The target is the ribosomal protein/NADH dehydrogenase domain-containing protein of Pneumocystis, possibly a single domain of it.

Target sequence (residues unprefixed): MGRYVLPKHIKELRFHLCQISEESKNTRLFIRKAYPILKKNNPYIPVLIREALGVSPMLWVRYEYGKEENLSLEGLSVKECKERVNSLLFGT

Starting antibody Fv (heavy chain H: and light chain L:, each numbered sequentially): VH: QVQLVQSGAEVKKPGSSVKVSCKASGGTFSNYYFSWVRQAPGQGLEWMGRINTNIDITNYAQKFQGRVTITADKSTSTAYMELSSLRSEDTAVYYCARGRSFGSGYPDVLAYWGQGTLVTVSS VL: DIQMTQSPSSVSASVGDRVTITCRASQGISKFLAWYQQTPGKAPKLLIYAASKLQSGVPSRFSGSGSGTDFTLTISSLQPEDFATYYCQQDFPQPLTFGPGTKVDIK

The predicted pose of the binder on its target:
């Protein structure tokens, strides 16, 4: 997973997904691997996991002054989740 | 309806810089990426970079890193793209484009486009 | 960087024809693929996003399909205003990359 030290402008991460659906399976696997590293390296930044039946997998990023954006994670492999999330968070 | 209106055509000498403006009207300026895409005569589309209008963070294609600067002025709802050290191969139509909203899940899908600005680089 | 290719590079067709354009990504991009139409002298216009979702205001004769690396844009019955160049674009990671375009010409 590498180092997940978040940029200063990121104030909160929020994952939305279904806890049991096949659609969210790889998102759940990605989060399982990434969450411990994110919390270890960013202990004061909330990383929230919001599960609900039938919810499409998404990542929400909150910035200063309440500004937010999201990305769909639908249909991604674990590797693709990492690539798409890293592109948003780190510009890579 | 959102409209993106760009500054007029420019003729530039090699080695100079150009700054193209893109004014957004009829909608909101915040909560979007604004991208710049160029098209050389008879050629395809080439993404140059984007700006997040909420936090002023930019991302550039590697090819343009070091030559392009994208900025935004929230007070005038205007995005800018400046390209320096111009060469003849930089002759192109330069488009600004606004992404889908930050709540859509697809913020890099380029939903609305400006009319384009022809920049001609000749000696 | 993700390279996008398109096939064919051009096609000649008549009004009423069914036209199919393909796009291929150099790696898997799931459904993060958009299609744009560009008529000569004008800016591109978004037609399809997320591989198959029709942008508001776009006629239903346009449809998209595909996932992973292979994608298709279909025009079910070509109209006079559809003679244009069509570009695919991945919106999966930066840098955003476009296909080289497919020109649809009148026969």
């Amino acid at each position: 997973m590498g180092r997940y030290v978040l940029p200063k402008h990121i104030k909160e991460l929020r994952f939305h997904l279904c806890q049991i659906s096949e659609e969210s399976k790889n998102t759940r696997l990605f989060i399982r691997k990434a969450y411990p590293i994110l919390k270890k390296n960013n202990p004061y930044i909330p990383v929230l996991i919001r599960e609900a039946l039938g919810v499409s997998p998404m990542l929400w990023v909150r910035y200063e002054y309440g500004k937010e954006e999201n990305l769909s994670l639908e249909g991604l492999s674990v590797k693709e989740c990492k690539e798409r999330v890293n592109s948003l968070l780190f510009g890579t | 309806q959102v409209q993106l209106v760009q500054s007029g055509a420019e003729v530039k000498k090699p080695g100079s810089s150009v700054k193209v403006s893109c004014k957004a009207s009829g909608g909101t300026f915040s909560n979007y990426y604004f991208s710049w895409v160029r098209q050389a005569p008879g050629q395809g589309l080439e993404w140059m970079g984007r700006i997040n209008t909420n936090i002023d963070i930019t991302n550039y294609a590697q090819k343009f890193q070091g030559r392009v600067t994208i900025t935004a002025d929230k007070s005038t709802s205007t995005a800018y793209m400046e390209l320096s050290s111009l060469r003849s191969e930089d002759t192109a139509v330069y488009y600004c484009a606004r992404g889908r909203s930050f709540g859509s899940g697809y913020p890099d899908v380029l939903a609305y486009w400006g009319q384009g600005t022809l920049v001609t680089v000749s000696s | 960087d993700i390279q996008m290719t398109q096939s064919p590079s051009s096609v000649s067709a008549s009004v009423g024809d069914r036209v199919t354009i393909t796009c291929r990504a150099s790696q898997g991009i799931s459904k993060f693929l958009a299609w744009y139409q560009q008529t000569p002298g004008k800016a591109p216009k978004l037609l399809i996003y997320a591989a198959s979702k029709l942008q508001s205001g776009v006629p239903s004769r346009f449809s998209g399909s595909g996932s992973g690396t292979d994608f298709t844009l279909t025009i079910s019955s070509l109209q006079p205003e559809d003679f244009a160049t069509y570009y695919c674009q991945q919106d999966f990671p930066q840098p955003l990359t476009f296909g080289p375009g497919t020109k649809v010409d009148i026969k």

All structures and binding changes described here are computational predictions, not experimental observations.

## Step 1: H:N52I and L:P93Y

Q: What is the binding outcome of H:N52I with L:P93Y?

A: A predicted reduction. H:Asn52 in CDR-H2 hydrogen-bonds to Glu69, which isoleucine's side chain cannot do, while L:Pro93 in CDR-L3 only grazes Ser87. The variant cannot be placed reliably on the target, so its contacts are unknown and neither mutation can be singled out. The starting design stays.

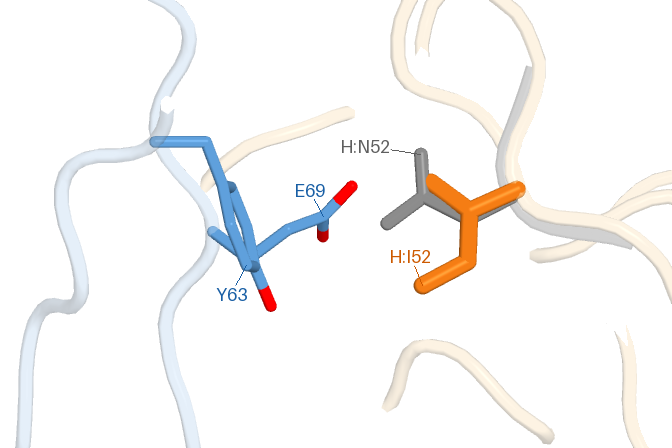
H:N52I near Tyr63 and Glu69, with the old side chain gray, the new one orange and target residues blue. Each close-up shows one of several predicted models, with close polar atoms joined by dashes; the description keeps to bonds found in a majority of the models.

## Step 2: H:F102K and L:D91W

Q: Would you expect H:F102K with L:D91W to destabilise the complex?

A: Yes, the complex is likely much less stable. H:Phe102 in CDR-H3 lies against Glu69 and pairs its backbone with that of Asn70, and the L:Asp91 backbone bonds to Arg84. Lysine might seem suited to a glutamate neighbour, but it gives up the ring's broad surface, and tryptophan adds considerable bulk. No dependable pose emerges to separate these effects, and both are dropped.

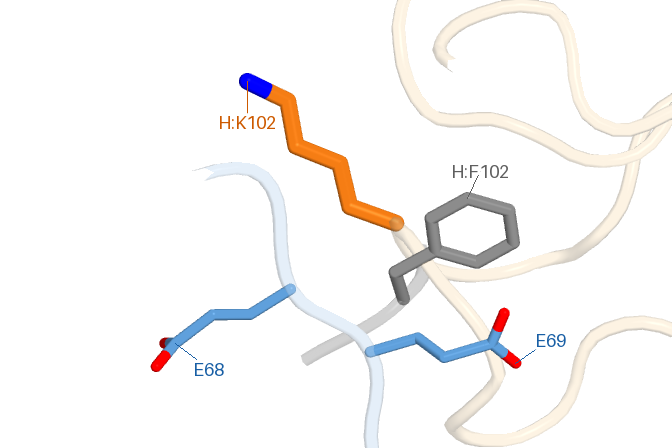
H:F102K near Glu68 and Glu69, with the variant laid onto the earlier design's pose.

## Step 3: H:G103F

Q: Does H:G103F reduce how well the binder holds the target?

A: Yes, the predicted hold is greatly reduced. H:Gly103 in CDR-H3 only brushes Trp60 and Asn70. Phenylalanine adds a large ring and restricts the backbone, which this design may not accommodate, but the variant's pose is too uncertain to show a cause. The starting design stays.

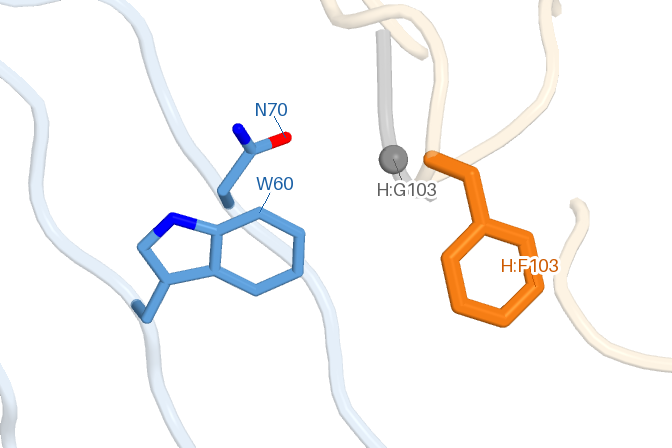
H:G103F near Trp60 and Asn70, with the variant laid onto the earlier design's pose.

## Step 4: H:N59D and L:D91I

Q: Is H:N59D with L:D91I a gain, a loss or neutral for binding?

A: A predicted loss. H:Asn59 in CDR-H2 has only marginal contact with Gly91, and aspartate puts a negative charge there. L:D91I replaces an acid with a branched hydrophobe where the backbone bonds to Arg84. With no trustworthy pose, the cause remains open. Neither is kept.

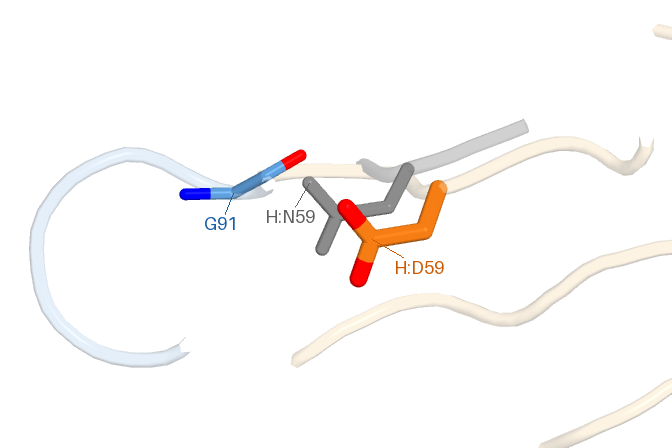
H:N59D beside the target's Gly91.

## Step 5: H:N52V

Q: Does H:N52V compromise recognition of the target?

A: Yes, predicted recognition is severely compromised, and no reliable pose is found. Valine, like isoleucine in step 1, cannot replace the hydrogen bond from H:Asn52 to Glu69. This mutation stands alone, which suggests that the position needs a polar partner for the carboxylate. Asparagine stays.

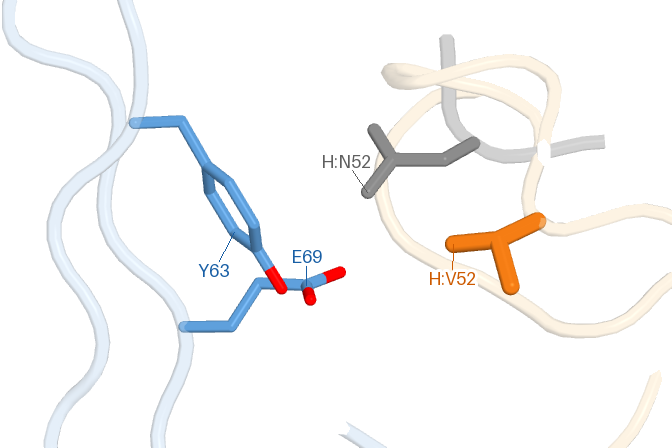
H:N52V near Tyr63 and Glu69.

## Step 6: H:Y33F and H:Y106R

Q: How does predicted affinity change with H:Y33F and H:Y106R?

A: Predicted affinity falls sharply. H:Tyr33 in CDR-H1 hydrogen-bonds to Glu69, and phenylalanine lacks the necessary hydroxyl. H:Tyr106 in CDR-H3 rests on Ser72, where arginine substitutes a flexible cation for a ring. Either could matter, and the new contacts cannot be determined. Both are discarded.

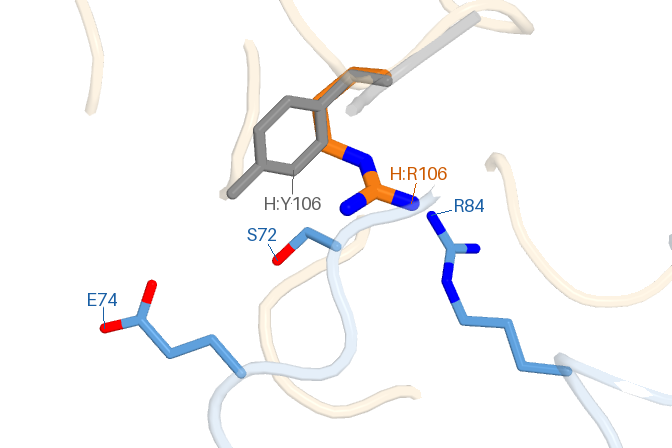
H:Y106R near Ser72, Glu74 and Arg84, with the variant laid onto the earlier design's pose.

## Step 7: H:Y33F and L:S30R

Q: What is the binding outcome of H:Y33F with L:S30R?

A: A large predicted reduction, again without a credible pose. L:Ser30 in CDR-L1 hydrogen-bonds to the backbone of Glu74 and Gly75, a close fit that a long arginine may not reproduce. Steps 6 and 7 both remove the H:Tyr33 hydroxyl, implicating its bond to Glu69, although neither isolates it. The starting design stays.

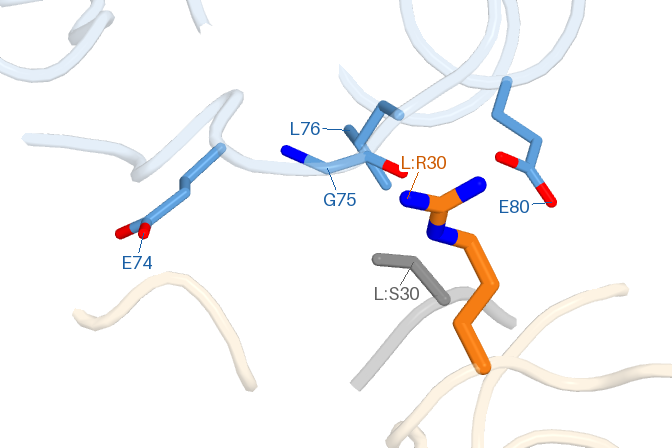
L:S30R near Glu74, Gly75, Leu76 and Glu80.

## Step 8: H:N59H and L:P93I

Q: Would you expect H:N59H with L:P93I to destabilise the complex?

A: No, the complex is likely stabilised, and by a wide margin. Where L:Pro93 only grazed Ser87, isoleucine packs against both Glu83 and Ser87 on a target helix. H:His59 touches Gly91 as lightly as asparagine did. The added packing is a plausible explanation, though the mutations are not separated here. This pair becomes the best design so far.

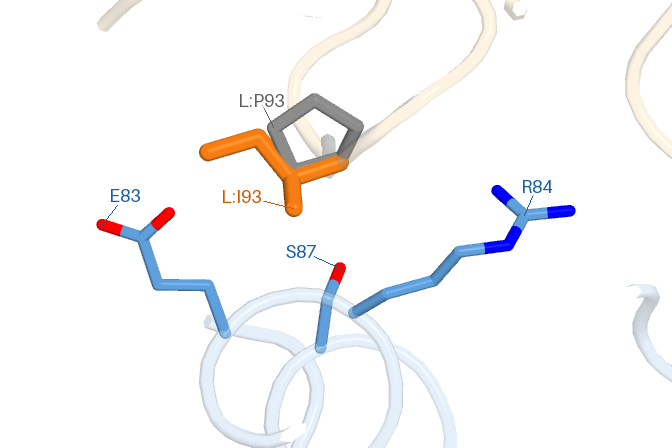
L:P93I near Glu83, Arg84 and Ser87.

## Step 9: H:S101D and L:F32L

Q: Does H:S101D with L:F32L weaken the binder's hold?

A: No, the predicted hold is essentially unaffected. Position H:101 in CDR-H3 makes no lasting target contact with either side chain. L:Phe32 in CDR-L1 covers Ser72, Leu76 and Arg84, while leucine reaches only Arg84. L:Lys31 also loses its packing and salt bridge with Glu74, and H:Ser104 its backbone bond to Asn70, so these contacts appear dispensable here. The step 8 design stays.

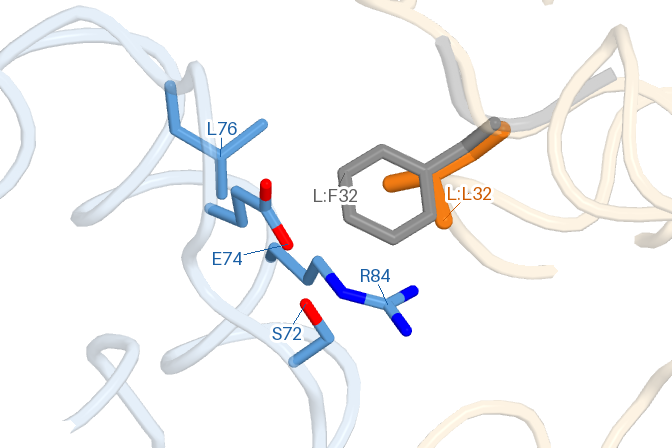
L:F32L near Ser72, Glu74, Leu76 and Arg84.

## Step 10: L:F32L and L:I93P

Q: Is L:F32L with L:I93P a gain, a loss or neutral?

A: A predicted loss. L:Leu32 again contacts only Arg84, and L:Lys31 again leaves Glu74. Restoring proline gives up the packing on Glu83 and most of the contact with Ser87. Since step 9 tolerated L:F32L, the missing isoleucine is the likelier cause. Neither mutation is kept.

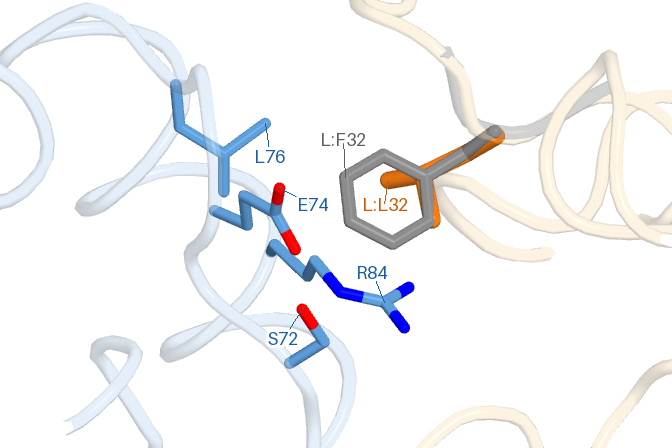
L:F32L shown with Ser72, Glu74, Leu76 and Arg84.

## Step 11: H:S104T and L:F32L

Q: Does H:S104T with L:F32L compromise recognition?

A: No, predicted recognition is about the same. The H:Ser104 backbone bond to Asn70 dwindles to a glancing contact with threonine. L:Leu32 keeps only Arg84, and the L:Lys31 contacts with Glu74 disappear. As in step 9, these losses seem to cost little with L:Ile93 present. The step 8 design stays.

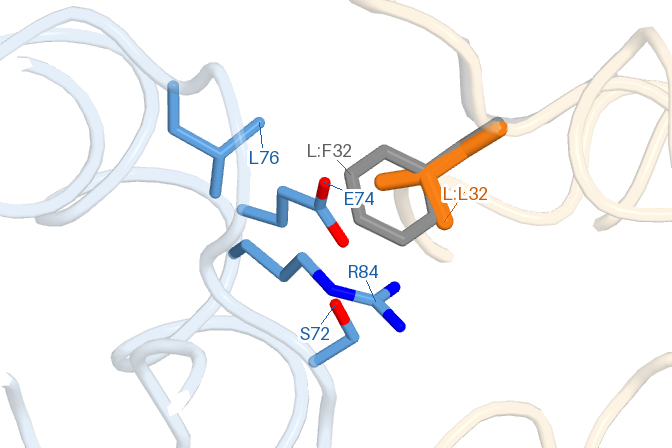
L:F32L and the target residues Ser72, Glu74, Leu76 and Arg84.

## Step 12: L:S30P and L:F92Y

Q: How does predicted affinity respond to L:S30P with L:F92Y?

A: Predicted affinity falls steeply. Proline trades the L:Ser30 hydrogen bond to the Gly75 backbone for packing on Leu76 and Glu80. L:Phe92 in CDR-L3 packs against Leu76, Glu80, Glu83 and Arg84. Tyrosine gains hydrogen bonds to Glu83 and the Glu80 backbone but loses the packing on Leu76 and Glu83.

Across the interface, H:Tyr33 stops packing on Glu69, H:Ser104 loses its bond to Asn70 and H:Pro107 leaves Leu71. The new bonds may therefore come at the cost of the overall fit. Both mutations are dropped.

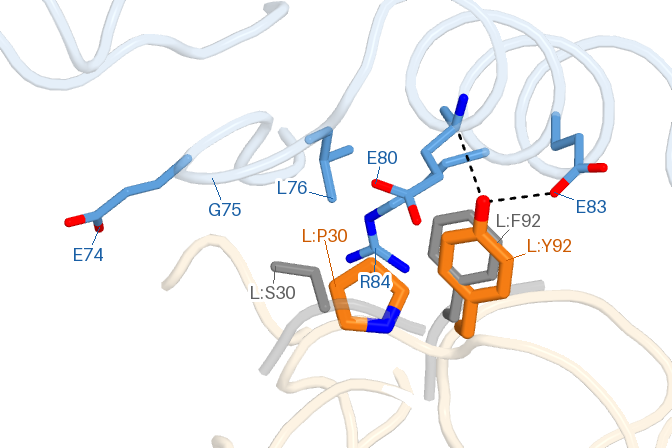
L:F92Y and L:S30P near Glu74, Gly75, Leu76, Glu80, Glu83 and Arg84.

## Step 13: H:R50M and H:N54Y

Q: What is the binding outcome of the CDR-H2 pair H:R50M and H:N54Y?

A: A large predicted reduction. Methionine loses the faint contact H:Arg50 had with Leu88. Tyrosine keeps the H:Asn54 packing on Lys67 and adds packing on Tyr63 and a hydrogen bond to the Glu64 backbone. L:Ser30 gains a bond to the Glu74 backbone.

However, the H:Ser104 bond to Asn70 goes, as does the packing of H:Pro107 on Leu71 and L:Lys31 on Glu74. The binder may sit differently, but which mutation is responsible is unclear. Neither is kept.

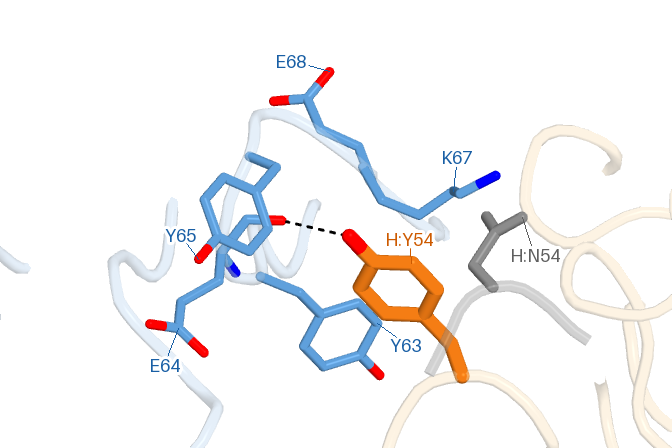
H:N54Y near Tyr63, Glu64, Tyr65, Lys67 and Glu68.

## Step 14: H:R50T and L:F92Y

Q: Would you expect H:R50T with L:F92Y to destabilise the complex?

A: Yes, the complex is likely destabilised. H:Thr50 makes no sustained target contact, and L:Tyr92 again bonds to Glu83 while leaving Leu76. L:Gln27 loses its own bond to Glu83, so the hydroxyl may merely displace an existing partner. H:Ser104 loses its bond to Asn70 too. As in steps 12 and 13, H:Pro107 leaves Leu71, hinting that this hydrophobic contact matters. The step 8 design stays.

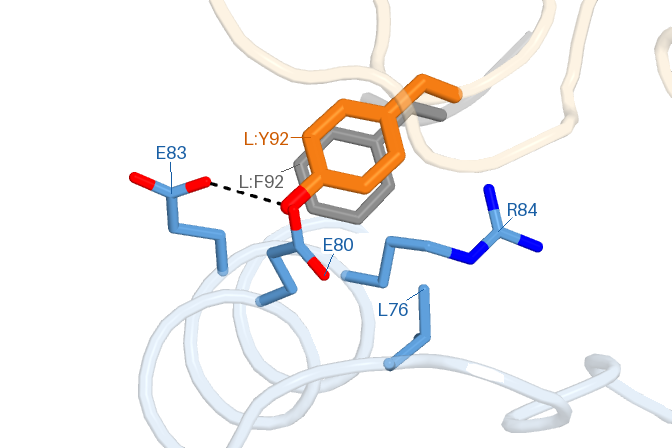
L:F92Y near Leu76, Glu80, Glu83 and Arg84.

## Step 15: L:F92L

Q: Does L:F92L reduce how well the binder holds the target?

A: No, the predicted hold becomes firmer. Leucine keeps the packing on Leu76 and Arg84 and the backbone bond to Arg84, but gives up Glu80 and Glu83. H:Tyr33 also loses its packing on Glu69. These losses do not explain the gain, though a smaller nonpolar side chain may fit against the helix more easily than either aromatic. This becomes the best design so far.

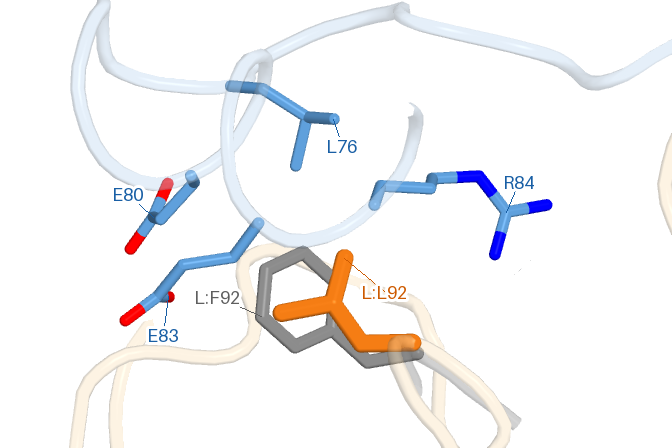
L:F92L near Leu76, Glu80, Glu83 and Arg84.

## Step 16: H:G103F and L:F32L

Q: Is H:G103F with L:F32L a gain, a loss or neutral?

A: A predicted gain. Where glycine made little contact, H:Phe103 packs on Trp60 and Glu68, and its backbone bonds to Asn70. L:Leu32 gives up Ser72 but retains Leu76 and Arg84. H:Tyr106 gains a hydrogen bond to Ser72, and L:Ser30 packs on Leu76. L:Leu92 shifts from Leu76 to Glu80 and loses its backbone bond to Arg84, while L:Ile93 leaves Ser87.

Covering the Trp60 ring plausibly helps, yet H:G103F alone was strongly unfavourable in step 3. Its effect seems to depend on L:F32L, the mutations kept since then, or both. The pair is carried forward.

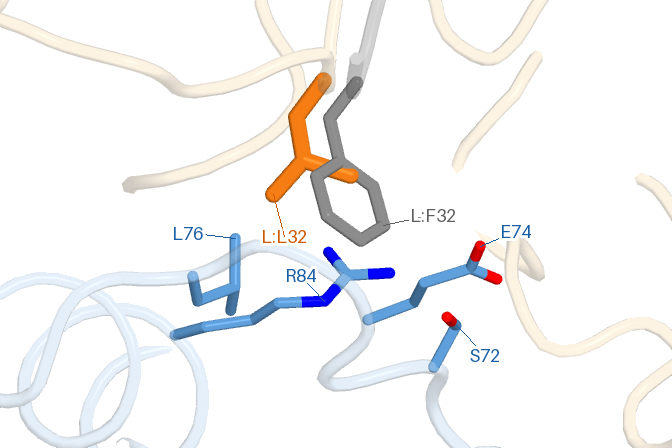
L:F32L beside Ser72, Glu74, Leu76 and Arg84.

## Step 17: L:D91F

Q: Does L:D91F compromise recognition of the target?

A: No, predicted recognition is essentially unaffected. Position L:91 bonds to Arg84 through its backbone, which phenylalanine preserves. H:Asp108 gains a salt bridge to Arg84, with no evident net benefit. This tolerance cautions against blaming L:91 alone for steps 2 and 4. The mutation is not kept.

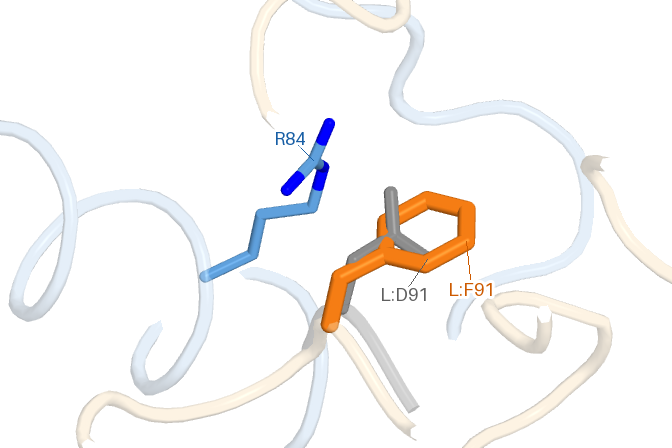
L:D91F beside Arg84.

## The final design and what the target favors

The best design overall comes from step 16 and carries H:N59H, H:G103F, L:F32L, L:F92L and L:P93I. It is predicted to bind far better than the start, with a confidently modelled interface.

Final sequence: VH: QVQLVQSGAEVKKPGSSVKVSCKASGGTFSNYYFSWVRQAPGQGLEWMGRINTNIDITHYAQKFQGRVTITADKSTSTAYMELSSLRSEDTAVYYCARGRSFFSGYPDVLAYWGQGTLVTVSS VL: DIQMTQSPSSVSASVGDRVTITCRASQGISKLLAWYQQTPGKAPKLLIYAASKLQSGVPSRFSGSGSGTDFTLTISSLQPEDFATYYCQQDLIQPLTFGPGTKVDIK

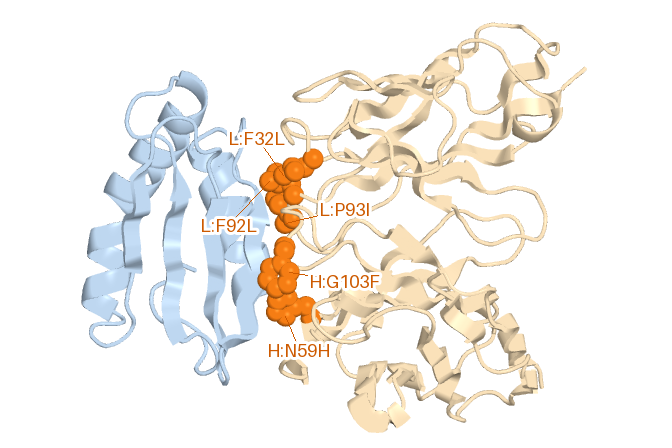
The final complex, with the target pale blue, the binder pale orange and side chains that differ from the start as orange spheres.

Along the target's strands, the predictions favor polar partners for Glu69, supplied by H:Asn52 and H:Tyr33, with firmer evidence for the asparagine. They favor retaining the backbone bonds from H:Phe102 and H:Gly105 to Asn70 and Ser72, and the packing of H:Pro107 on Leu71. An aromatic at H:103 can cover Trp60, but only in a compatible design.

Around Leu76 and the helix bearing Glu80, Glu83, Arg84 and Ser87, they favor medium-sized aliphatic side chains: isoleucine at L:93 and leucine at L:92, with leucine acceptable at L:32. Position L:91 contributes through its backbone, and the salt bridge to Glu74 appears optional.

The predictions argue against branched hydrophobes at H:52. More tentatively, since these mutations came in pairs, they disfavor removing the H:Tyr33 hydroxyl, replacing H:Arg50 or L:Ser30, putting cations in place of the CDR-H3 aromatics, and using tyrosine at L:92.